An antibody Fv against a DUF1659 protein

An arginine stands on a strand of our target, followed at once by another arginine and a lysine, with hydrophobic helix residues nearby. The target is a DUF1659 domain-containing protein from Clostridium oceanicum, or possibly one domain of it.

Here is the target: MAVAAHKNDSDIVLTLAAGLDKDGKEILRRKTISKINVNANDEDLFTIATEIEKVLMYEVREINRVDKSALIQEG

Here is the starting Fv: VH: QVQLQQPGAELVMPGASVKLSCKASGYTFTSILLHWVKQRPGEGLEWIGEIIPRLGLTNDNQKFKGKATLTVDKSSSTAYMQLSSLTSEDSAVYYCARGDPSLPSLGIMAYWGQGTSVTVSS VL: DIQMTQSPSSLSASLGGKVTITCKASQDIGIFLAWYQHKPGKGPRLLIHYADTLAPGIPSRFSGSGSGRDYSFSISNLEPVDIATYYCLQDQDDDTFGAGTKLELK

Folding the sequences together gives this model.
């Protein structure tokens, strides 16, 4: 009995530096880019994140790929 | 001066599609996020999604997946939203709105179009 | 997703008075909360961003406060031009409006 993961959704989630608060602590926020190609490789996604950084003029602290998969019994 | 020009009204048939335009002027179109917002008669504001015009990348409200498609034409500084498979629930005013790059918040819609009133005939 | 619970849904108030509207977020959104004014036939108007910072050109009789999950917005010295519907908006991740508060005169 085999179970396979079917990847059906992929997002890029950026953690962005949005300045300092009144106490000098760094303010972070998220930026999600939805509906990316589920078959895109990680290097291409990293490159896309770098281009987003240039356009948004925020410094990126973290780049995450978030995939969702259905678990399906193959028979 | 920043302007977002939208057509005033669209009358469309159920089941059809419509492509709403938002023509930007007074700023560099490709450098700032552009948002779309829906308001049905008597209801509140609802965010549909946003687009990064330089890259054509979007972040869409999941509620509108399959309903709204956001695009841009960089050469004409115009953003588009296509609404498909129209029903009476799509009758609403649709706004485009621009962020403010001087603010560290990406979702602040500081400049708004006047809205397009879409009526889906019964 | 982040949900915003805005209260009350409507208010009646007298000219020269003060009203307060609240929004509660379903999770911590820090300072990423804005307040908008919306009048029929016009696009919404940004009043406050970063929870407490007045947008350019907005009179100081408008104010906001809060952090984390709980936010308040107030209008002092109410004027006839303040009759509108008011919305909070979170923009920590995606954008979510509150349901709105209609302000009417007594």
């Amino acid at each position: 009995m085999a179970v396979a993961a079917h990847k059906n959704d992929s997002d890029i989630v950026l953690t962005l530096a949005a300045g300092l608060d009144k106490d000098g602590k760094e303010i972070l926020r998220r930026k999600t880019i939805s509906k990316i190609n589920v078959n895109a490789n990680d290097e291409d996604l990293f490159t896309i994140a770098t281009e987003i950084e240039k356009v948004l003029m925020y410094e990126v602290r973290e780049i995450n790929r978030v995939d969702k998969s259905a678990l399906i019994q193959e028979g | 001066q920043v302007q977002l020009q939208q057509p005033g009204a669209e009358l469309v048939m159920p089941g059809a599609s419509v492509k709403l335009s938002c023509k930007a002027s007074g700023y560099t179109f490709t450098s700032i996020l552009l948002h779309w917002v829906k308001q049905r008669p008597g209801e509140g504001l609802e965010w549909i999604g946003e687009i990064i015009p330089r890259l054509g990348l979007t972040n869409d409200n999941q509620k509108f997946k399959g309903k709204a498609t956001l695009t841009v034409d960089k050469s004409s500084s115009t953003a588009y939203m296509q609404l498909s498979s129209l029903t009476s629930e799509d009758s609403a005013v649709y706004y485009c709105a621009r962020g403010d790059p001087s603010l560290p918040s990406l979702g602040i819609m500081a400049y708004w179009g006047q809205g397009t009133s879409v009526t889906v005939s019964s | 997703d982040i949900q915003m619970t805005q209260s009350p849904s409507s208010l009646s108030a007298s000219l020269g008075g003060k009203v307060t509207i609240t929004c509660k977020a379903s999770q911590d959104i820090g300072i990423f909360l804005a307040w908008y004014q919306h009048k029929p036939g016009k696009g919404p108007r940004l009043l406050i961003h970063y929870a407490d910072t007045l947008a350019p050109g907005i009179p100081s009789r408008f104010s906001g406060s809060g952090s984390g999950r709980d936010y308040s917005f107030s209008i002092s010295n109410l004027e006839p031009v303040d009759i509108a519907t008011y919305y909070c908006l979170q923009d920590q991740d995606d954008d979510t409006f509150g349901a709105g508060t209609k302000l009417e005169l007594k």

HC and LC mark the binder's heavy and light chains, each numbered sequentially rather than by an antibody scheme. Every structure and every shift in binding is computed, and none has been checked by experiment. Each round is compared with the reference, the best design so far.

We begin with HC Leu57→Gln in CDR-H2, where leucine packs against target Ile33 and Ile52. The replacement is predicted to diminish binding. The complex no longer settles into a reliable arrangement, perhaps because a polar amide suits two isoleucines poorly.

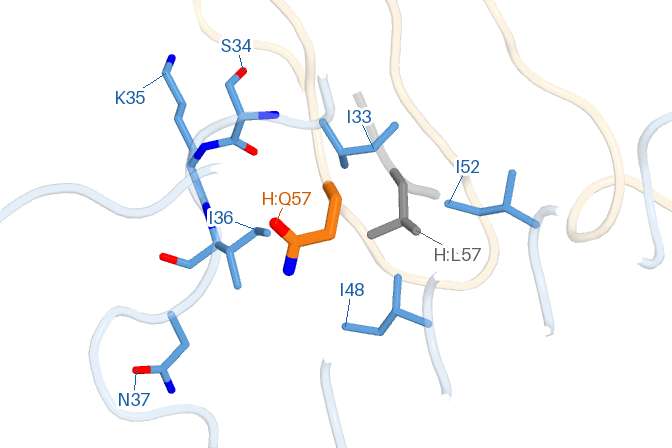
HC Leu57→Gln near target Ile33, Ile48 and Ile52, with the old side chain gray, the new one orange and target residues blue. Here and below, any dashes link polar atoms that lie close in one sampled model; a bond that most other predictions lack is treated as absent in the text.

Next is LC Asp52→Asn in CDR-L2, where aspartate forms a salt bridge with target Lys22. Predicted binding is essentially unchanged. Asparagine makes no lasting contact, so this bridge to a target loop seems to contribute little.

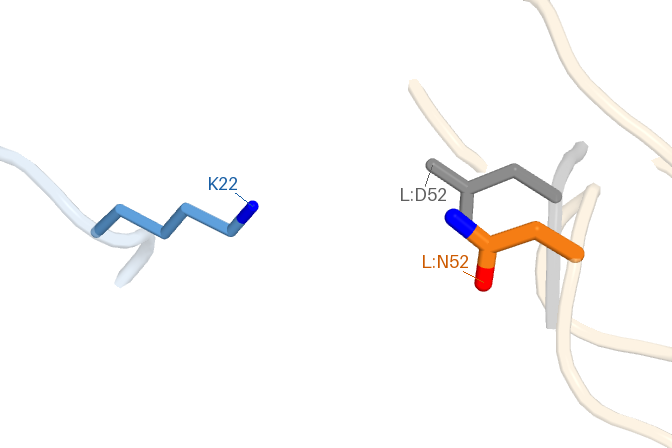
LC Asp52→Asn beside target Lys22.

HC Leu33→Val shortens a CDR-H1 side chain that rests on target Leu56. Predicted affinity falls. The model cannot place the binder with confidence; valine may be too short to reach the helix.

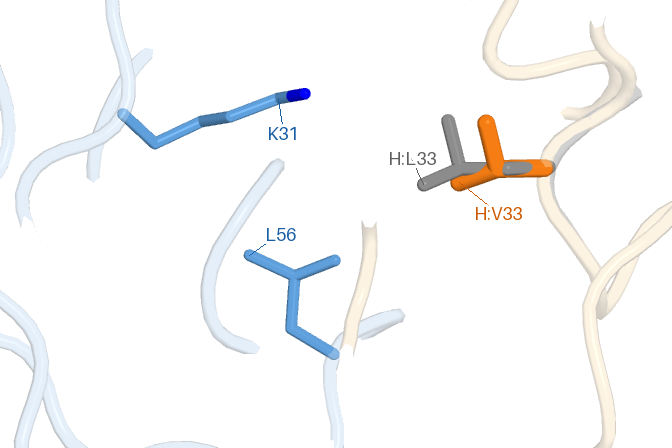
HC Leu33→Val with target Lys31 and Leu56.

In CDR-L1, LC Phe32→Leu removes a ring lying against target Ala18, Ile27 and Arg29. Predicted binding is improved, and this becomes the reference. Leucine gives up Ala18 but keeps the other two, while LC Ile31 gains contact with target Ile27 and the HC Leu106 backbone hydrogen-bonds to target Tyr58. The smaller side chain may let neighboring loops settle closer.

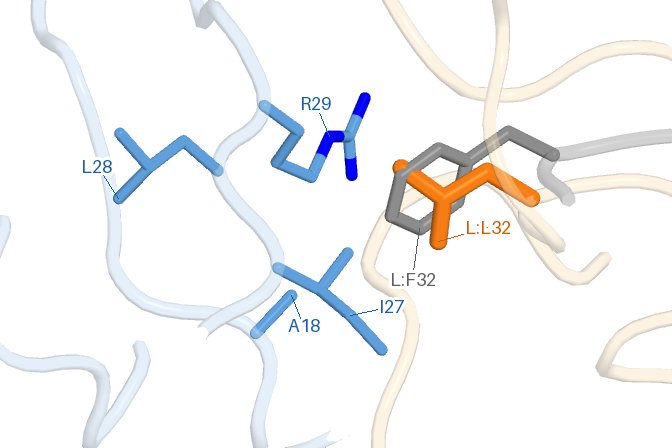
LC Phe32→Leu among target Ala18, Ile27 and Arg29.

HC Leu57→Tyr returns to the leucine touching target Ile33 and Ile52. Predicted affinity holds about level, and the reference stays. Tyrosine keeps both contacts and reaches target Ile48, although HC Thr58 loses a hydrogen bond to target Ser34. A ring can apparently supply the nonpolar surface too.

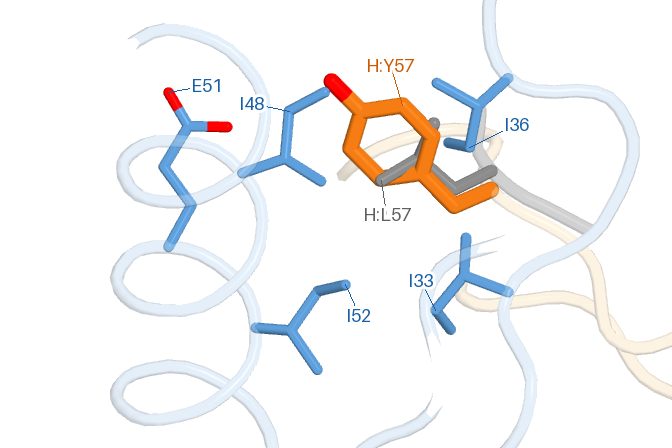
HC Leu57→Tyr with target Ile33, Ile48 and Ile52.

Now consider HC Gly107→Arg in CDR-H3, where glycine only grazes target Arg29. This design is less likely to bind, by the model. The new arginine lies against Arg29, and repulsion between the two positive charges probably outweighs the added contact.

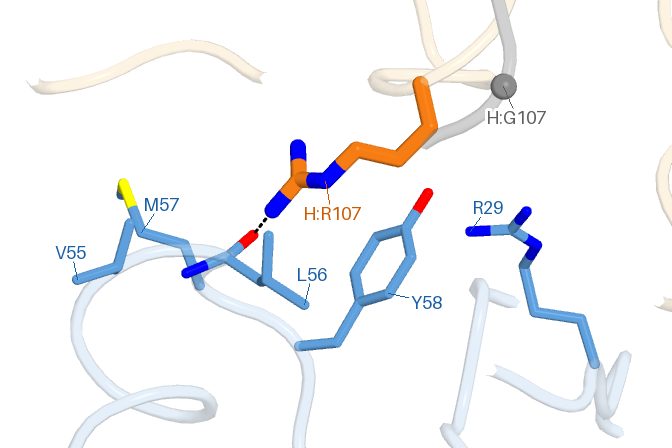
HC Gly107→Arg near target Arg29 and Tyr58.

HC Glu50→Leu replaces the CDR-H2 glutamate that pairs with target Lys31. Predicted binding is much weaker. Leucine finds no stable partner, HC Leu57 loses target Ile52, and hydrogen bonds to target Ser34 disappear, though HC Arg54 gains a bridge to target Glu51. The Lys31 salt bridge seems to hold the whole loop in position.

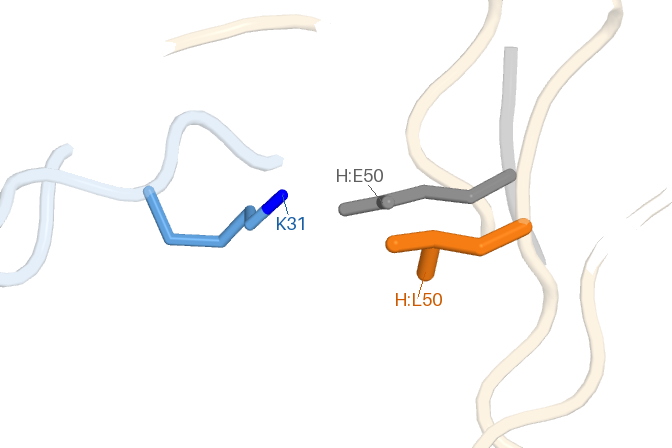
HC Glu50→Leu opposite target Lys31.

HC Asn59→Arg changes a CDR-H2 residue that touches target Thr32 and hydrogen-bonds to its backbone. Predicted affinity falls sharply. No trustworthy binding arrangement emerges; a long, positive side chain plausibly fits badly against a strand already rich in positive charge.

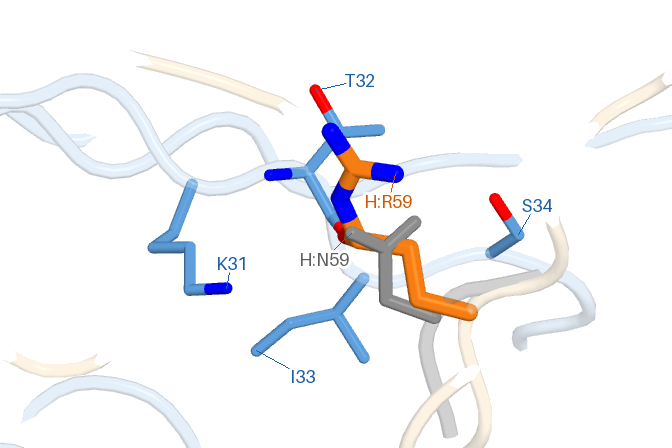
HC Asn59→Arg along target Lys31, Thr32, Ile33 and Ser34.

Three replacements come together: LC Leu32→Phe, LC Asp93→Gly and LC Asp94→Glu. The leucine contacts target Ile27 and Arg29, while in CDR-L3, Asp93 leans on target Arg30 and Asp94 brushes target Thr32. Predicted binding is reduced. Phenylalanine regains target Ala18, but neither new CDR-L3 residue holds a contact, and HC Thr58 loses its bonds to target Ser34. Undoing the earlier gain at LC 32 may contribute, but we cannot divide the blame.

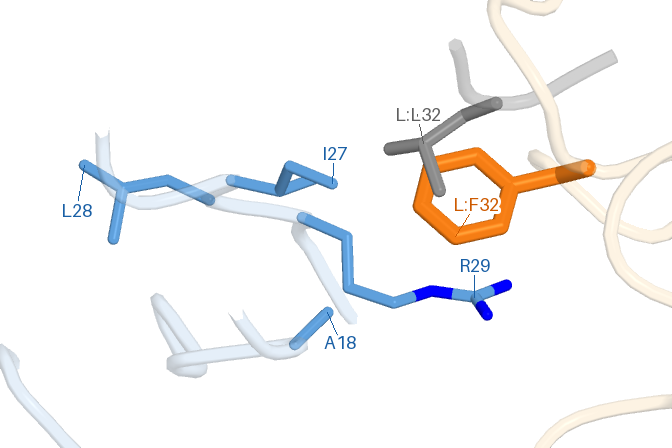
LC Leu32→Phe with target Ala18, Ile27 and Arg29.

HC Leu57→Asn puts a short amide where leucine meets target Ile33 and Ile52. The replacement is predicted to diminish binding greatly. The placement of the binder becomes uncertain, as we might expect if those isoleucines need a nonpolar cover.

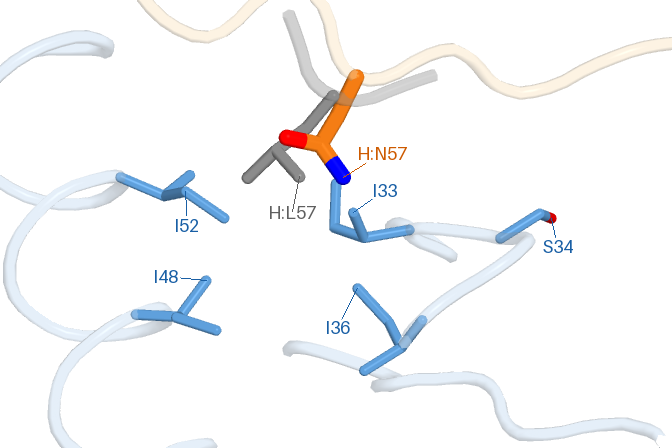
HC Leu57→Asn near target Ile33, Ile48 and Ile52.

HC Leu57→Gln is tried again at that isoleucine contact, now with LC Leu32 present. Predicted binding is far weaker than for the reference. Again the model finds no convincing complex. With both amides losing and tyrosine tolerated, hydrophobic surface looks more important here than exact shape.

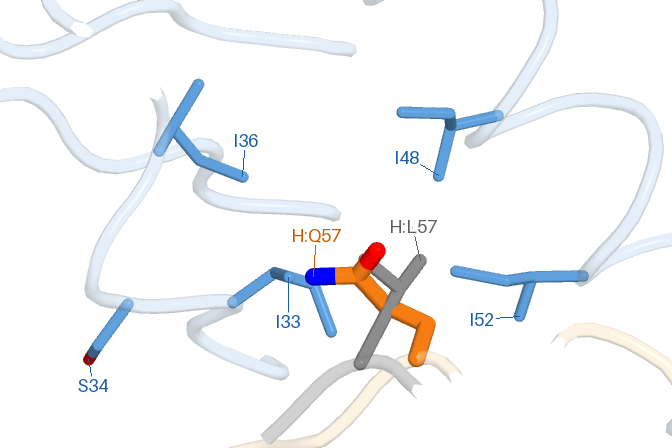
HC Leu57→Gln with target Ile33, Ser34 and Ile52.

LC Asp93→Tyr swaps the acid resting on target Arg30 for a ring. Predicted binding is about the same, so it is not kept. Tyrosine also lies against Arg30, while HC Leu106 loses its backbone bond to target Tyr58. A negative charge appears dispensable at LC 93.

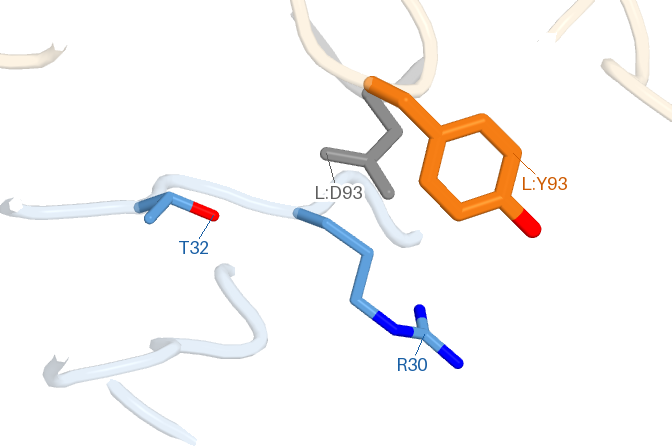
LC Asp93→Tyr beside target Arg30 and Thr32.

HC Leu55→Phe enlarges a CDR-H2 residue nestled against target Glu51, Ile52 and Val55. By the model, the design is less likely to bind. The ring loses Val55, and contacts elsewhere slip, including HC Leu57 with target Ile52. Phenylalanine may be too bulky to sit flush on this helix.

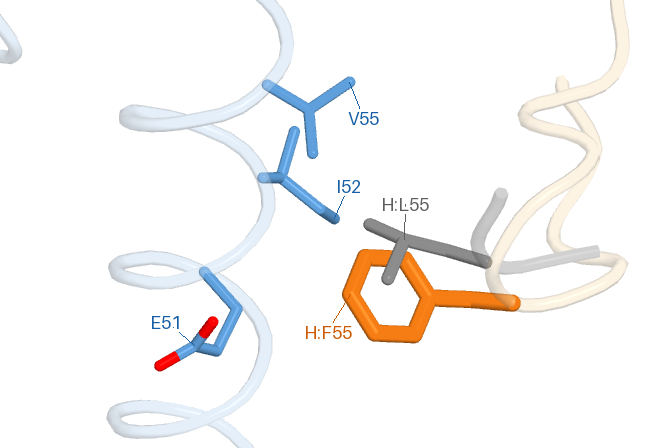
HC Leu55→Phe against target Glu51, Ile52 and Val55.

The next round combines HC Pro104→Ile, LC Tyr50→Leu and LC Asp52→Met. The CDR-H3 proline's backbone bonds to target Tyr58; in CDR-L2, the tyrosine touches target Ile27 and bonds to the target Ala18 backbone, and the aspartate pairs with target Lys22. Predicted affinity scarcely moves, and the reference stands. All three newcomers merely skim the target. The lost interactions may be peripheral, though opposing effects could also cancel.

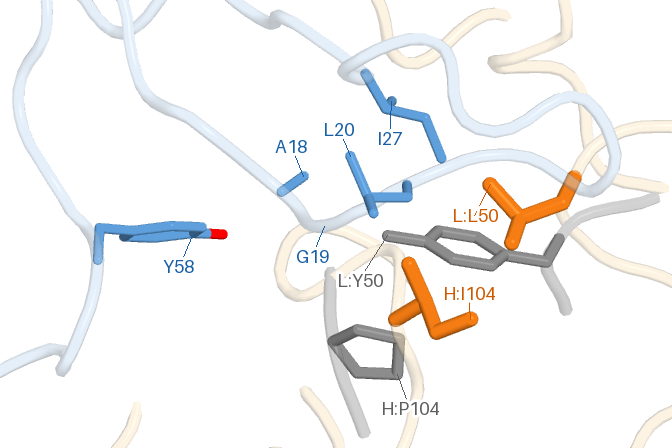
HC Pro104→Ile and LC Tyr50→Leu near target Ala18, Leu20, Ile27 and Tyr58.

HC Ser105→Asn alters a CDR-H3 residue whose backbone hydrogen-bonds to target Tyr58. It is predicted to boost binding, and we carry it forward. Asparagine bonds to target Arg29, and HC Ile52 gains contact with target Leu56, while a few other contacts lapse. The longer side chain probably helps by offering the arginine a hydrogen-bond acceptor.

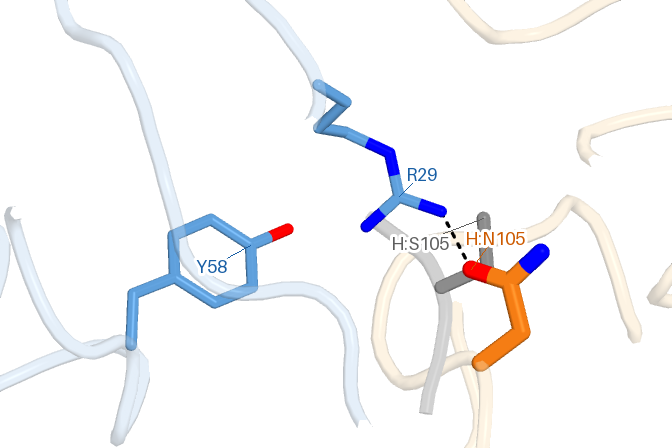
HC Ser105→Asn with target Arg29 and Tyr58.

Now take HC Leu106→Lys, LC Leu32→Phe and LC Asp93→Glu together. The CDR-H3 leucine touches target Tyr58, the LC leucine covers target Ile27 and Arg29, and the aspartate now forms a salt bridge with target Arg30. Predicted binding is greatly reduced. Lysine reaches target Met57 and bonds to Tyr58 through its backbone, phenylalanine regains target Ala18, and glutamate loses Arg30. Extra positive charge near the basic strand is one suspect, but this round cannot isolate it.

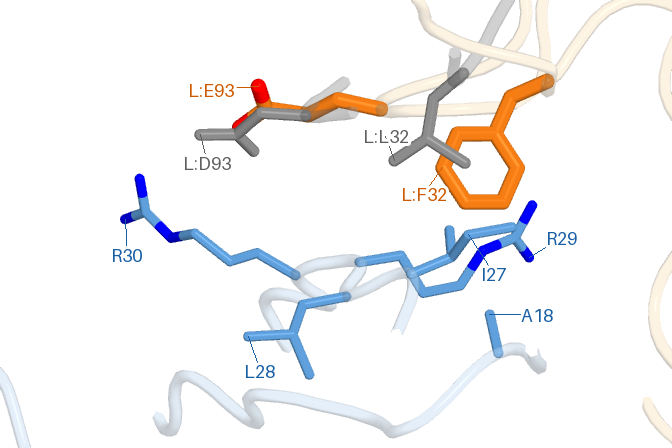
LC Leu32→Phe and LC Asp93→Glu near target Ile27, Arg29 and Arg30.

Another combination is HC Gly107→Asp, LC Gln92→Phe and LC Asp93→Trp. Glycine lightly touches target Tyr58, while the CDR-L3 glutamine pairs backbone to backbone with target Arg30 and the aspartate bridges to that arginine's side chain. Predicted affinity rises, giving us a new reference. HC Asp107 bridges to target Arg29 and Lys31 and hydrogen-bonds to Tyr58. Phenylalanine keeps the backbone pairing and covers target Leu28, Arg29 and Arg30. Tryptophan lies on target Val13 and Arg30 and bonds to target Thr32. Matching charge and broader packing could both help, so the credit belongs to the trio.

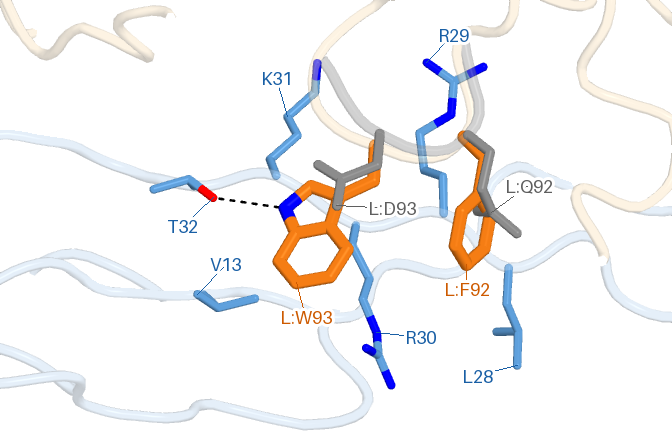
LC Gln92→Phe and LC Asp93→Trp with target Val13, Leu28, Arg29, Arg30 and Thr32.

HC Pro101→Ser, LC Gly30→Asn and LC Ala55→Val change residues in CDR-H3, CDR-L1 and CDR-L2 that have no consistent target contact. Predicted binding is effectively unchanged, and the set is not adopted. Asparagine bonds to the target Leu28 backbone, while serine and valine stay disengaged. Elsewhere, HC Leu55 loses target Val55 and LC Asp91 loses its bridge to target Arg29, possibly offsetting any gain.

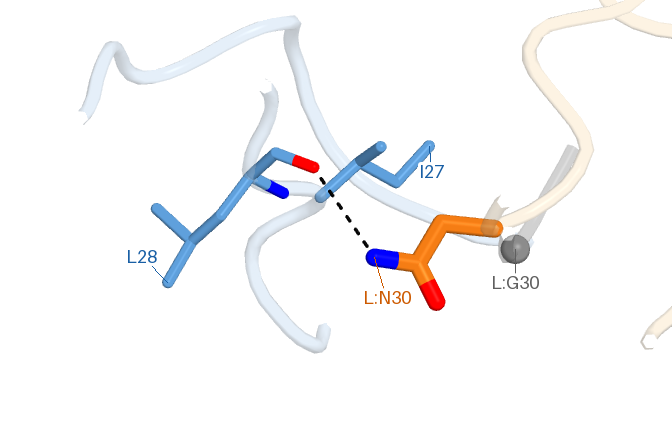
LC Gly30→Asn beside target Ile27 and Leu28.

The best design overall therefore carries HC Ser105→Asn, HC Gly107→Asp, LC Phe32→Leu, LC Gln92→Phe and LC Asp93→Trp. Its predicted binding is far stronger than at the start, and its interface is modelled with confidence.

Here is its sequence: VH: QVQLQQPGAELVMPGASVKLSCKASGYTFTSILLHWVKQRPGEGLEWIGEIIPRLGLTNDNQKFKGKATLTVDKSSSTAYMQLSSLTSEDSAVYYCARGDPSLPNLDIMAYWGQGTSVTVSS VL: DIQMTQSPSSLSASLGGKVTITCKASQDIGILLAWYQHKPGKGPRLLIHYADTLAPGIPSRFSGSGSGRDYSFSISNLEPVDIATYYCLQDFWDDTFGAGTKLELK

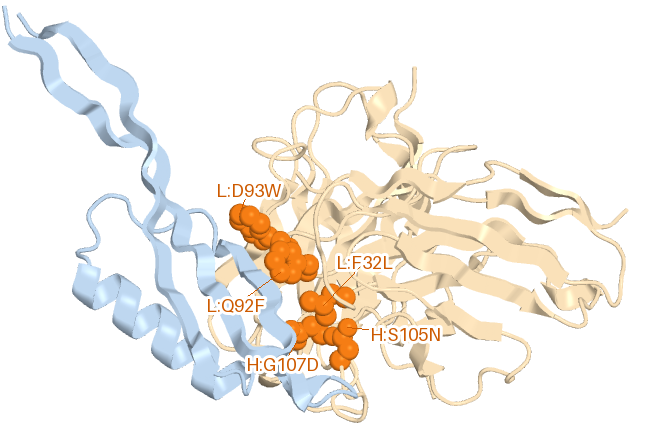
The whole final complex, with the target pale blue, the binder pale orange and side chains differing from the start as orange spheres.

So what does this target want? Along its basic strand, the predictions favor acids and hydrogen-bond acceptors: HC Glu50 for target Lys31, HC Asn105 for target Arg29, and the compact HC Asn59 beside target Thr32. HC Asp107, reaching both Arg29 and Lys31, and aromatic rings at LC 92 and 93, lying over target Arg30, are favored as a group. Against target Ile27 and Arg29, leucine is preferred to phenylalanine at LC 32.

On the hydrophobic patch formed by target Ile33, Ile52, Val55 and Leu56, the predictions favor well-fitted nonpolar side chains: leucine at HC 33 and HC 55, and leucine or tyrosine at HC 57. The salt bridge to target Lys22 appears optional. They argue against arginine at HC 59 or HC 107, amides at HC 57, shrinking HC 33 to valine, enlarging HC 55 to phenylalanine, and giving up the acid that faces target Lys31.